Engineer: The target is a leucine-rich repeat domain-containing protein from Streptomyces, possibly just one domain of it: MIDQASVDLGTVVRHQELTRLYVGSCRRVSGLEALRELPHLTYLSLSDCEGPIDLTPLAGLENLTIHTYLNTPVRGAALFPPERLIRHR

The starting design is a 91-residue minibinder: SLFSKFKPVIIPLPDKNGNGFIVIVFGGSGKITVPDKDGDIVPFPFKNAEEFEKIIKELEKNPDKFHPEIIEKLKELLEEFKEAEKEEEEQ

The two are predicted to dock like this:
């Protein structure tokens, strides 16, 4: 009986200077919409998370490039042009 | 179990042009996920404090590749993991 860690990304908003965010090995990732409040964020990596992670709230962030991996299922990928959502193996 | 006692670690990091931010989780998958300075994600599996410590030593062997702030935070986490491991053995 192993609990997996969960993260609410609303907790990172106080770091207004943040340019890159790496999220790895999380059971649940919530609060993605809060990333809209980070004016300098250009890079998000989602690796080894259980998902599915709904990327829809991030579709309007034209300066953000999202990197996802096969081990992390996502929803809303069709809303992103290929240069803004990079899928890795 | 030991892994369920640890929340994701938030590590503010400088990058070439500003700040980076790391979430490291080892409770759900039994591994530590570390970006290198080029942004590549490197997973390190471990099962106990001895293996966790070996990971830290491996990162220290590559100071050009890994941020020292990650290593320092992992050392803090290792001490917490050792204490939790000791408490579990005493029960």

Where do the two meet?

Analyst: The binder's second strand pairs with the target strand running from R20 to G24. A binder loop lies against the target's A5, S6 and V7, while the third and fourth strands reach toward the target's Y22, S25, D48 and Y69. Every structure and binding effect we discuss is computed, not measured in a laboratory.

Engineer: What does P14→R do, in the binder's first strand?

Analyst: It is predicted to improve binding and becomes the running best. Proline has no stable contact, whereas arginine forms a salt bridge with the target's E17. The pose also shifts: binder G20 now hydrogen-bonds to target T19, and binder F21 gives up its contacts with target L18 and the R20 backbone. The gain may therefore reflect the new alignment as well as the charge pair.

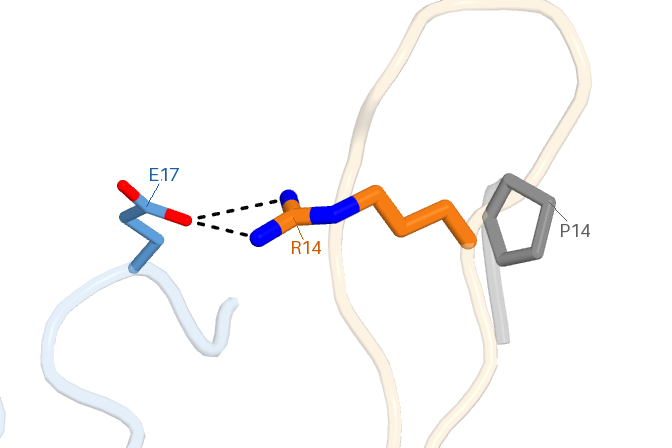
P14→R beside target E17, with the old side chain gray, the new one orange and target residues blue. In every panel, a dashed line is a polar contact in that particular model; the text goes by what most predictions agree on, which may be fewer bonds.

Engineer: And K31→L, in the third strand?

Analyst: That design is a poorer predicted binder, and the model cannot place it reliably. Lysine lies against the target's D48 and forms a salt bridge with it, while its backbone hydrogen-bonds to target S25. Leucine cannot pair with an acid, which probably explains the loss.

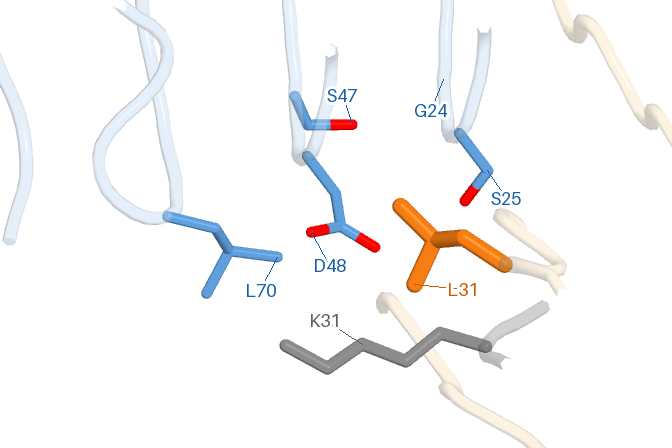
K31→L, laid onto the earlier design's pose, near target S25 and D48.

Engineer: How about F21→W, in the second strand?

Analyst: The mutation is predicted to impair binding. Phenylalanine rests against the target's R20 and Y22, but with tryptophan no dependable pose emerges. The larger ring system may not fit between those side chains.

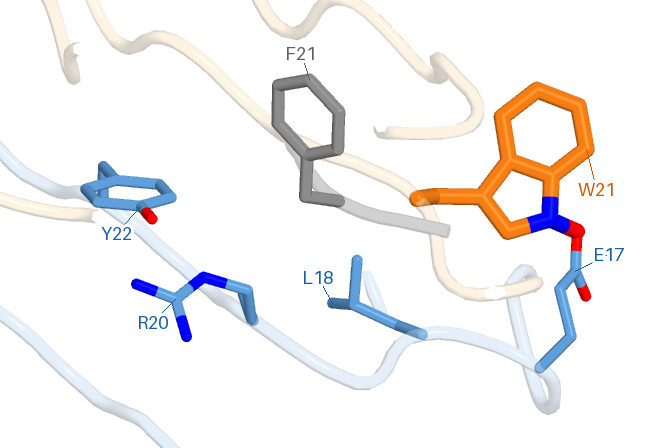
F21→W with target E17, L18, R20 and Y22.

Engineer: What about V25→L, further along that strand?

Analyst: It is predicted to be neutral, so valine stays. Both side chains only graze the target's G24, and the extra carbon apparently finds nothing to cover.

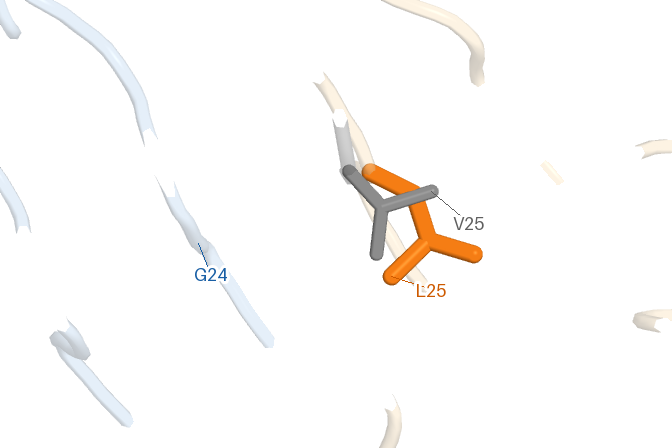
V25→L next to target G24.

Engineer: What happens with G27→Y, in the following loop?

Analyst: Predicted binding is essentially unchanged, and glycine is kept. Glycine just brushes the target's S25, and tyrosine finds no lasting partner. Binder F26 gains contacts with target A5 and G24, and binder I41 with target S47, but binder G28, S29 and K31 lose hydrogen bonds. These changes may cancel out.

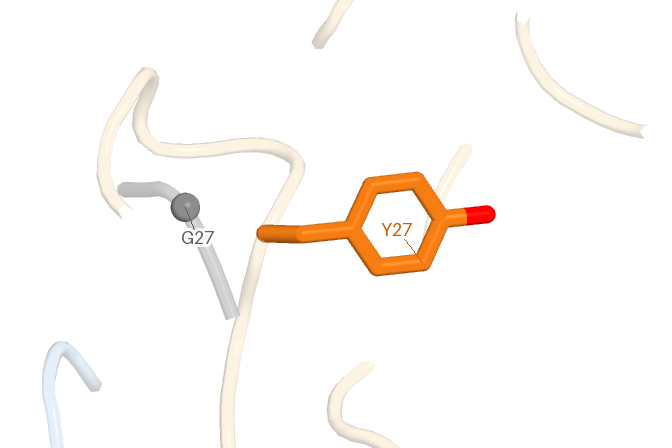
G27→Y, with no target residue close enough to be drawn.

Engineer: And P8→E, in the loop before the first strand?

Analyst: By the model, that design is far less likely to bind. Proline nestles against the target's A5, S6, V7 and C26, and with glutamate the binder has no reliable placement. A flexible, charged side chain seems ill suited to this uncharged patch.

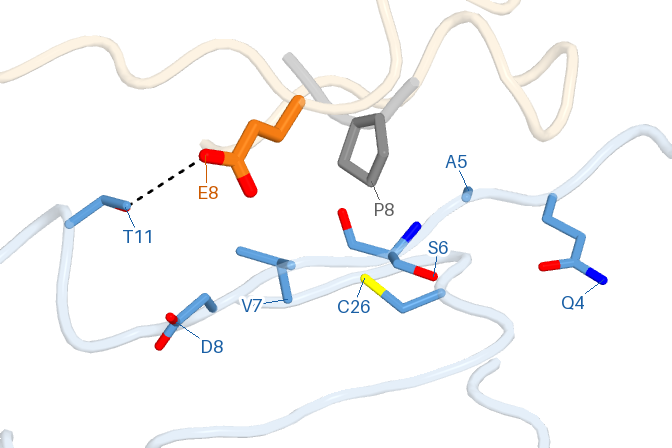
P8→E with target A5, S6, V7, D8 and C26.

Engineer: What about P8→I?

Analyst: It is predicted to be strongly deleterious, again with no trustworthy pose. Isoleucine is nonpolar, so charge alone cannot explain both results. The patch probably needs proline's compact ring, or the way proline restrains the binder's backbone.

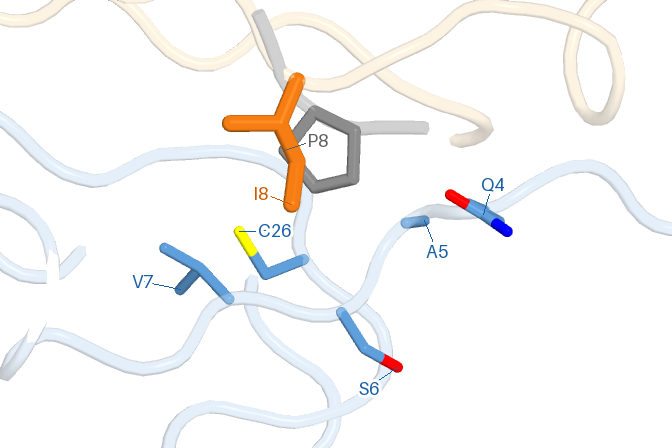
P8→I with target A5, S6, V7 and C26.

Engineer: How does G20→L fare, in the second strand?

Analyst: It gives a far better predicted binder, which takes over as the running best. Glycine offers only backbone hydrogen bonds to the target's T19. Leucine keeps those and adds packing against target H15, E17 and L18, likely filling space that glycine leaves empty. Even polar residues have carbon surfaces a leucine can cover. Binder F26 also gains packing on target A5 and a backbone hydrogen bond with target G24.

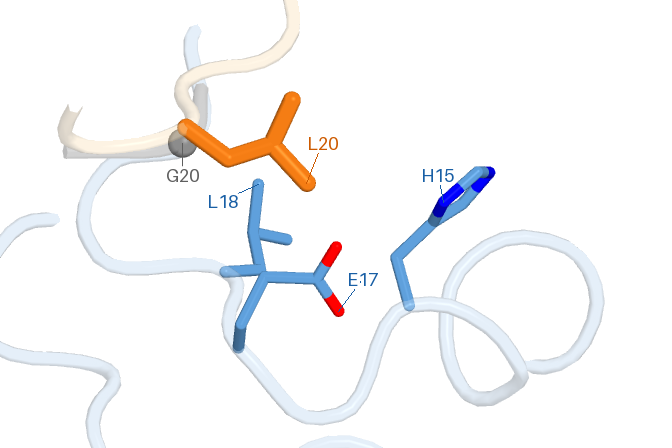
G20→L with target H15, E17 and L18.

Engineer: What does F26→L do, just past that strand?

Analyst: The modelled interface deteriorates. Phenylalanine touches the target's A5, S25 and C26. Leucine keeps A5 and the backbone bond to target G24 but loses the other packing, so it may carry bulk without fitting the surface.

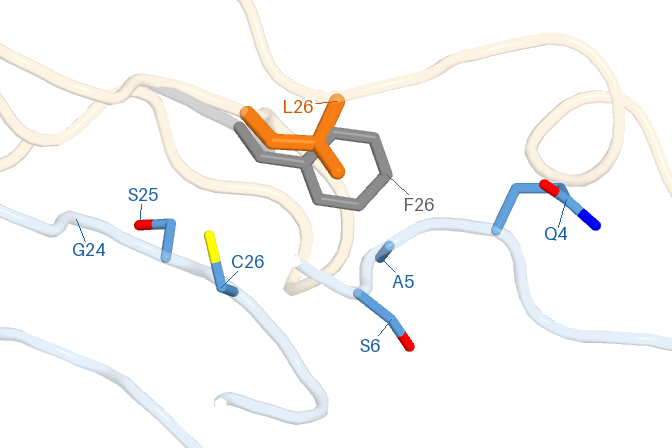
F26→L with target A5, G24, S25 and C26.

Engineer: And S29→A, in the same loop?

Analyst: The predicted effect is neutral, and serine remains. Alanine has no hydroxyl, so the hydrogen bond to the target's D48 disappears. That bond seems to contribute little, perhaps because water can replace it.

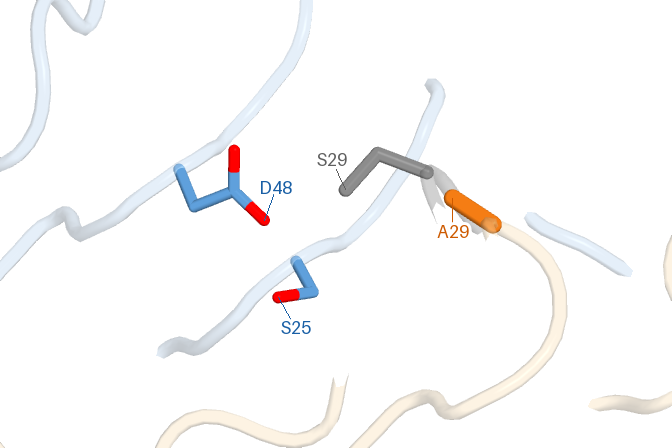
S29→A near target S25 and D48.

Engineer: What about L20→A?

Analyst: This one is a poorer predicted binder. Alanine retains the hydrogen bonds to the target's T19 and still touches E17, but no longer reaches H15 or L18. Binder N19 also loses its packing on target T19. Together with glycine, this suggests that the position needs a side chain long enough to span the patch.

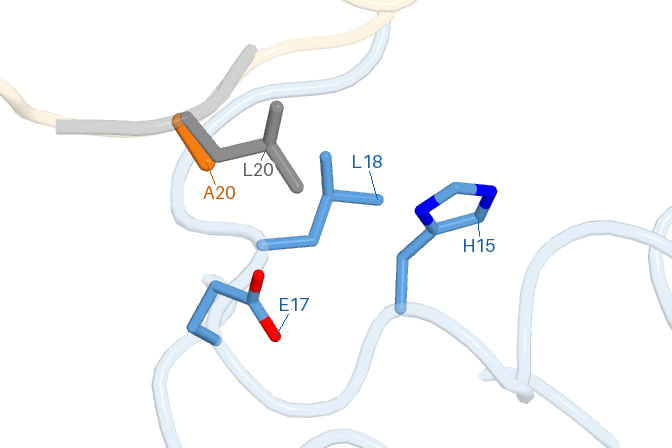
L20→A with target H15, E17 and L18.

Engineer: How does P35→A do, in the third strand?

Analyst: Predicted binding is severely impaired. Proline sits against the target's Y22, and with alanine the model finds no convincing pose. Proline rings often stack well on aromatic rings, and this one may also hold the binder's strand in shape.

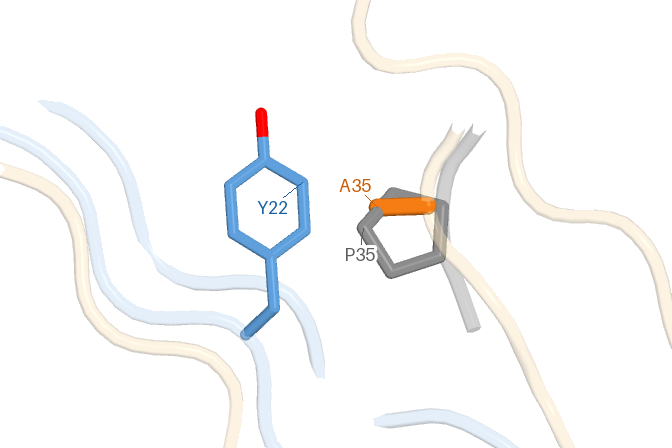
P35→A beside target Y22.

Engineer: And V23→I, in the second strand?

Analyst: It is predicted to be deleterious. Both side chains contact the target's Y22, but neighbouring contacts go: binder P8 loses target C26, binder I24 loses target V7, and binder F26 loses its backbone bond with target G24. The added carbon may nudge the paired strands out of their close fit.

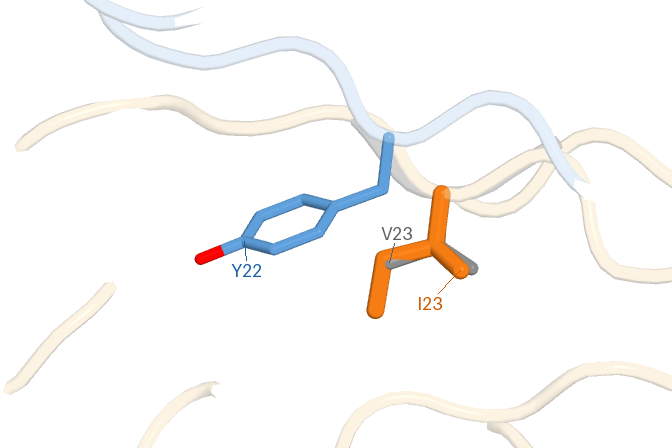
V23→I beside target Y22.

Engineer: What about I24→L, next door?

Analyst: The modelled interface deteriorates sharply. Isoleucine packs against the target's V7, L21 and V23. Leucine keeps V7, V23 and the backbone bonds to target Y22 and G24, but loses L21, while binder S29 gains a hydrogen bond to target S25. That seems a small change for so large a drop. Isoleucine's branching near the backbone may suit both the strand and this hydrophobic surface.

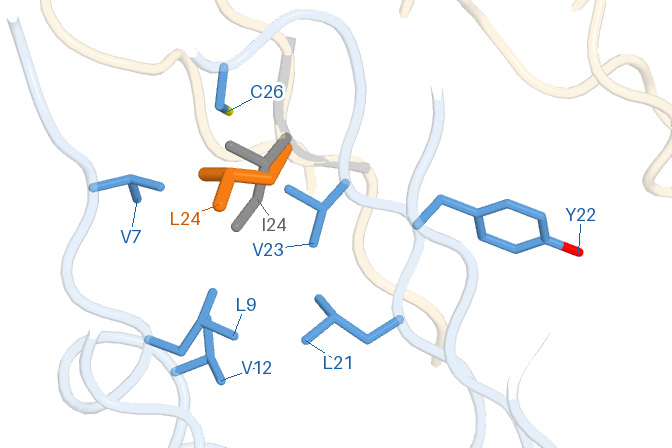
I24→L with target V7, L21 and V23.

Engineer: What does I10→V do, in the first strand?

Analyst: It makes little difference to predicted binding and is not carried forward. Isoleucine only skims the target's T11, so little appears to be lost when the shorter valine falls out of reach.

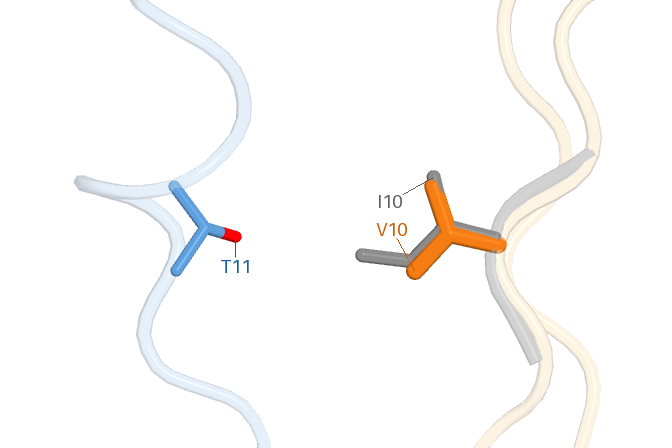
I10→V near target T11.

Engineer: And F26→S?

Analyst: The mutation is predicted to be beneficial, and this design is now the running best. Serine gives up packing on the target's A5 and S25, but keeps C26 and the backbone bond with G24. Binder S4 gains a backbone hydrogen bond with target Q4, and binder S29 bonds to target S25. Since leucine does worse than phenylalanine and serine better, size alone is no guide. A small polar residue may let the nearby loops settle against the target.

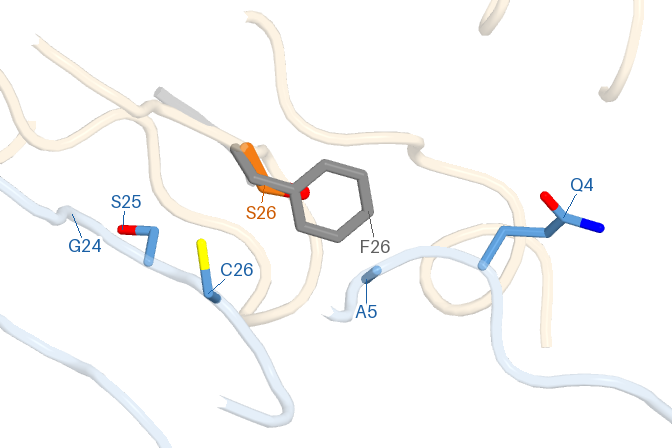
F26→S with target Q4, A5, G24, S25 and C26.

Engineer: How about I41→L, in the fourth strand?

Analyst: By the model, it is less likely to bind. Leucine keeps isoleucine's packing on the target's Y22 and Y69 and adds S47, while binder S26 gains a hydrogen bond to the target's S25 backbone. The contacts do not explain the decline.

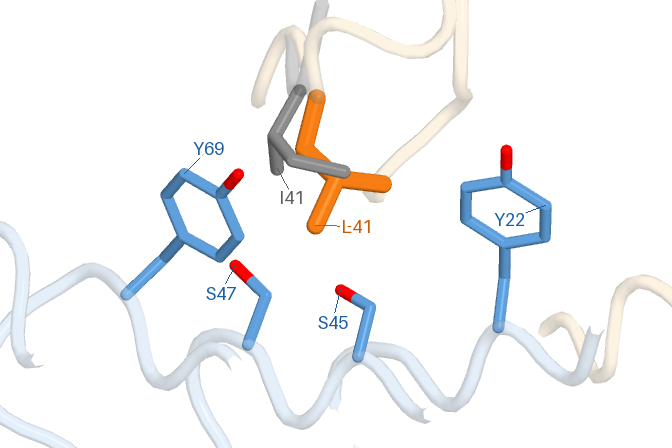
I41→L with target Y22, S47 and Y69.

Engineer: What happens with P35→L?

Analyst: The result is a much poorer predicted binder. Leucine still touches the target's Y22, and binder K31 gains packing on target D48, but binder I41 loses its contact with Y22. With smaller alanine and larger leucine both faring badly, proline's particular shape or rigidity seems to matter.

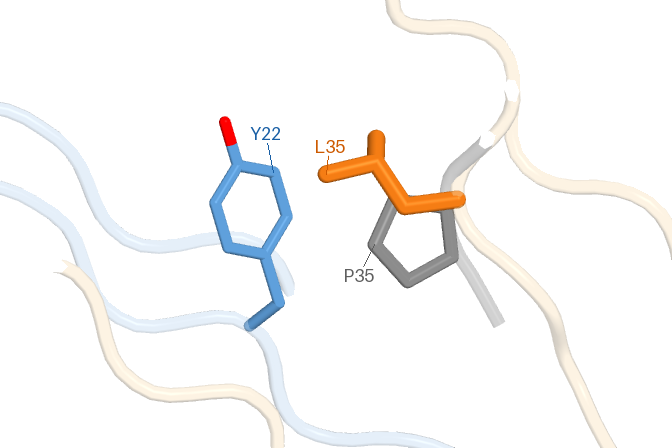
P35→L beside target Y22.

Engineer: Which design comes out best overall?

Analyst: The one carrying P14→R/G20→L/F26→S. It is a far better predicted binder than the start, and its interface is modelled with confidence: SLFSKFKPVIIPLRDKNGNLFIVIVSGGSGKITVPDKDGDIVPFPFKNAEEFEKIIKELEKNPDKFHPEIIEKLKELLEEFKEAEKEEEEQ

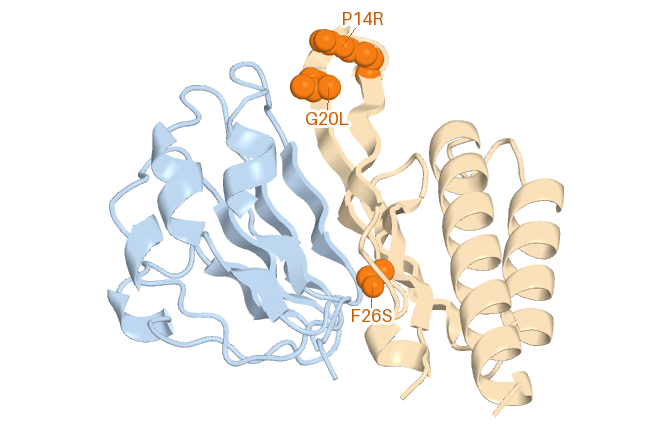
The whole final complex, with the target pale blue, the binder pale orange and the side chains that differ from the start as orange spheres.

Engineer: So what does this target want from a binder?

Analyst: The predictions favor a strand whose backbone pairs with the target from T19 to G24, with closely fitted side chains on both faces. On one face, binder L20 covers target H15, E17 and L18, and binder I24 meets target V7, L21 and V23. Binder I22 packs between them, though it is not varied here. On the other face, binder F21, V23, P35 and I41 surround target Y22.

Around that core, the model prefers proline at binder position 8 against target A5 to V7, a small serine at 26, and positive charges at 14 and 31 facing target E17 and D48. Binder positions 10, 25, 27 and 29 tolerate the mutations tried.

The predictions argue against replacing P8 or P35, shrinking L20, enlarging F21 or V23, or putting leucine at binder position 26 or 31. Even swapping isoleucine for leucine at 24 or 41 is predicted to impair binding, so shape appears to count as much as hydrophobicity.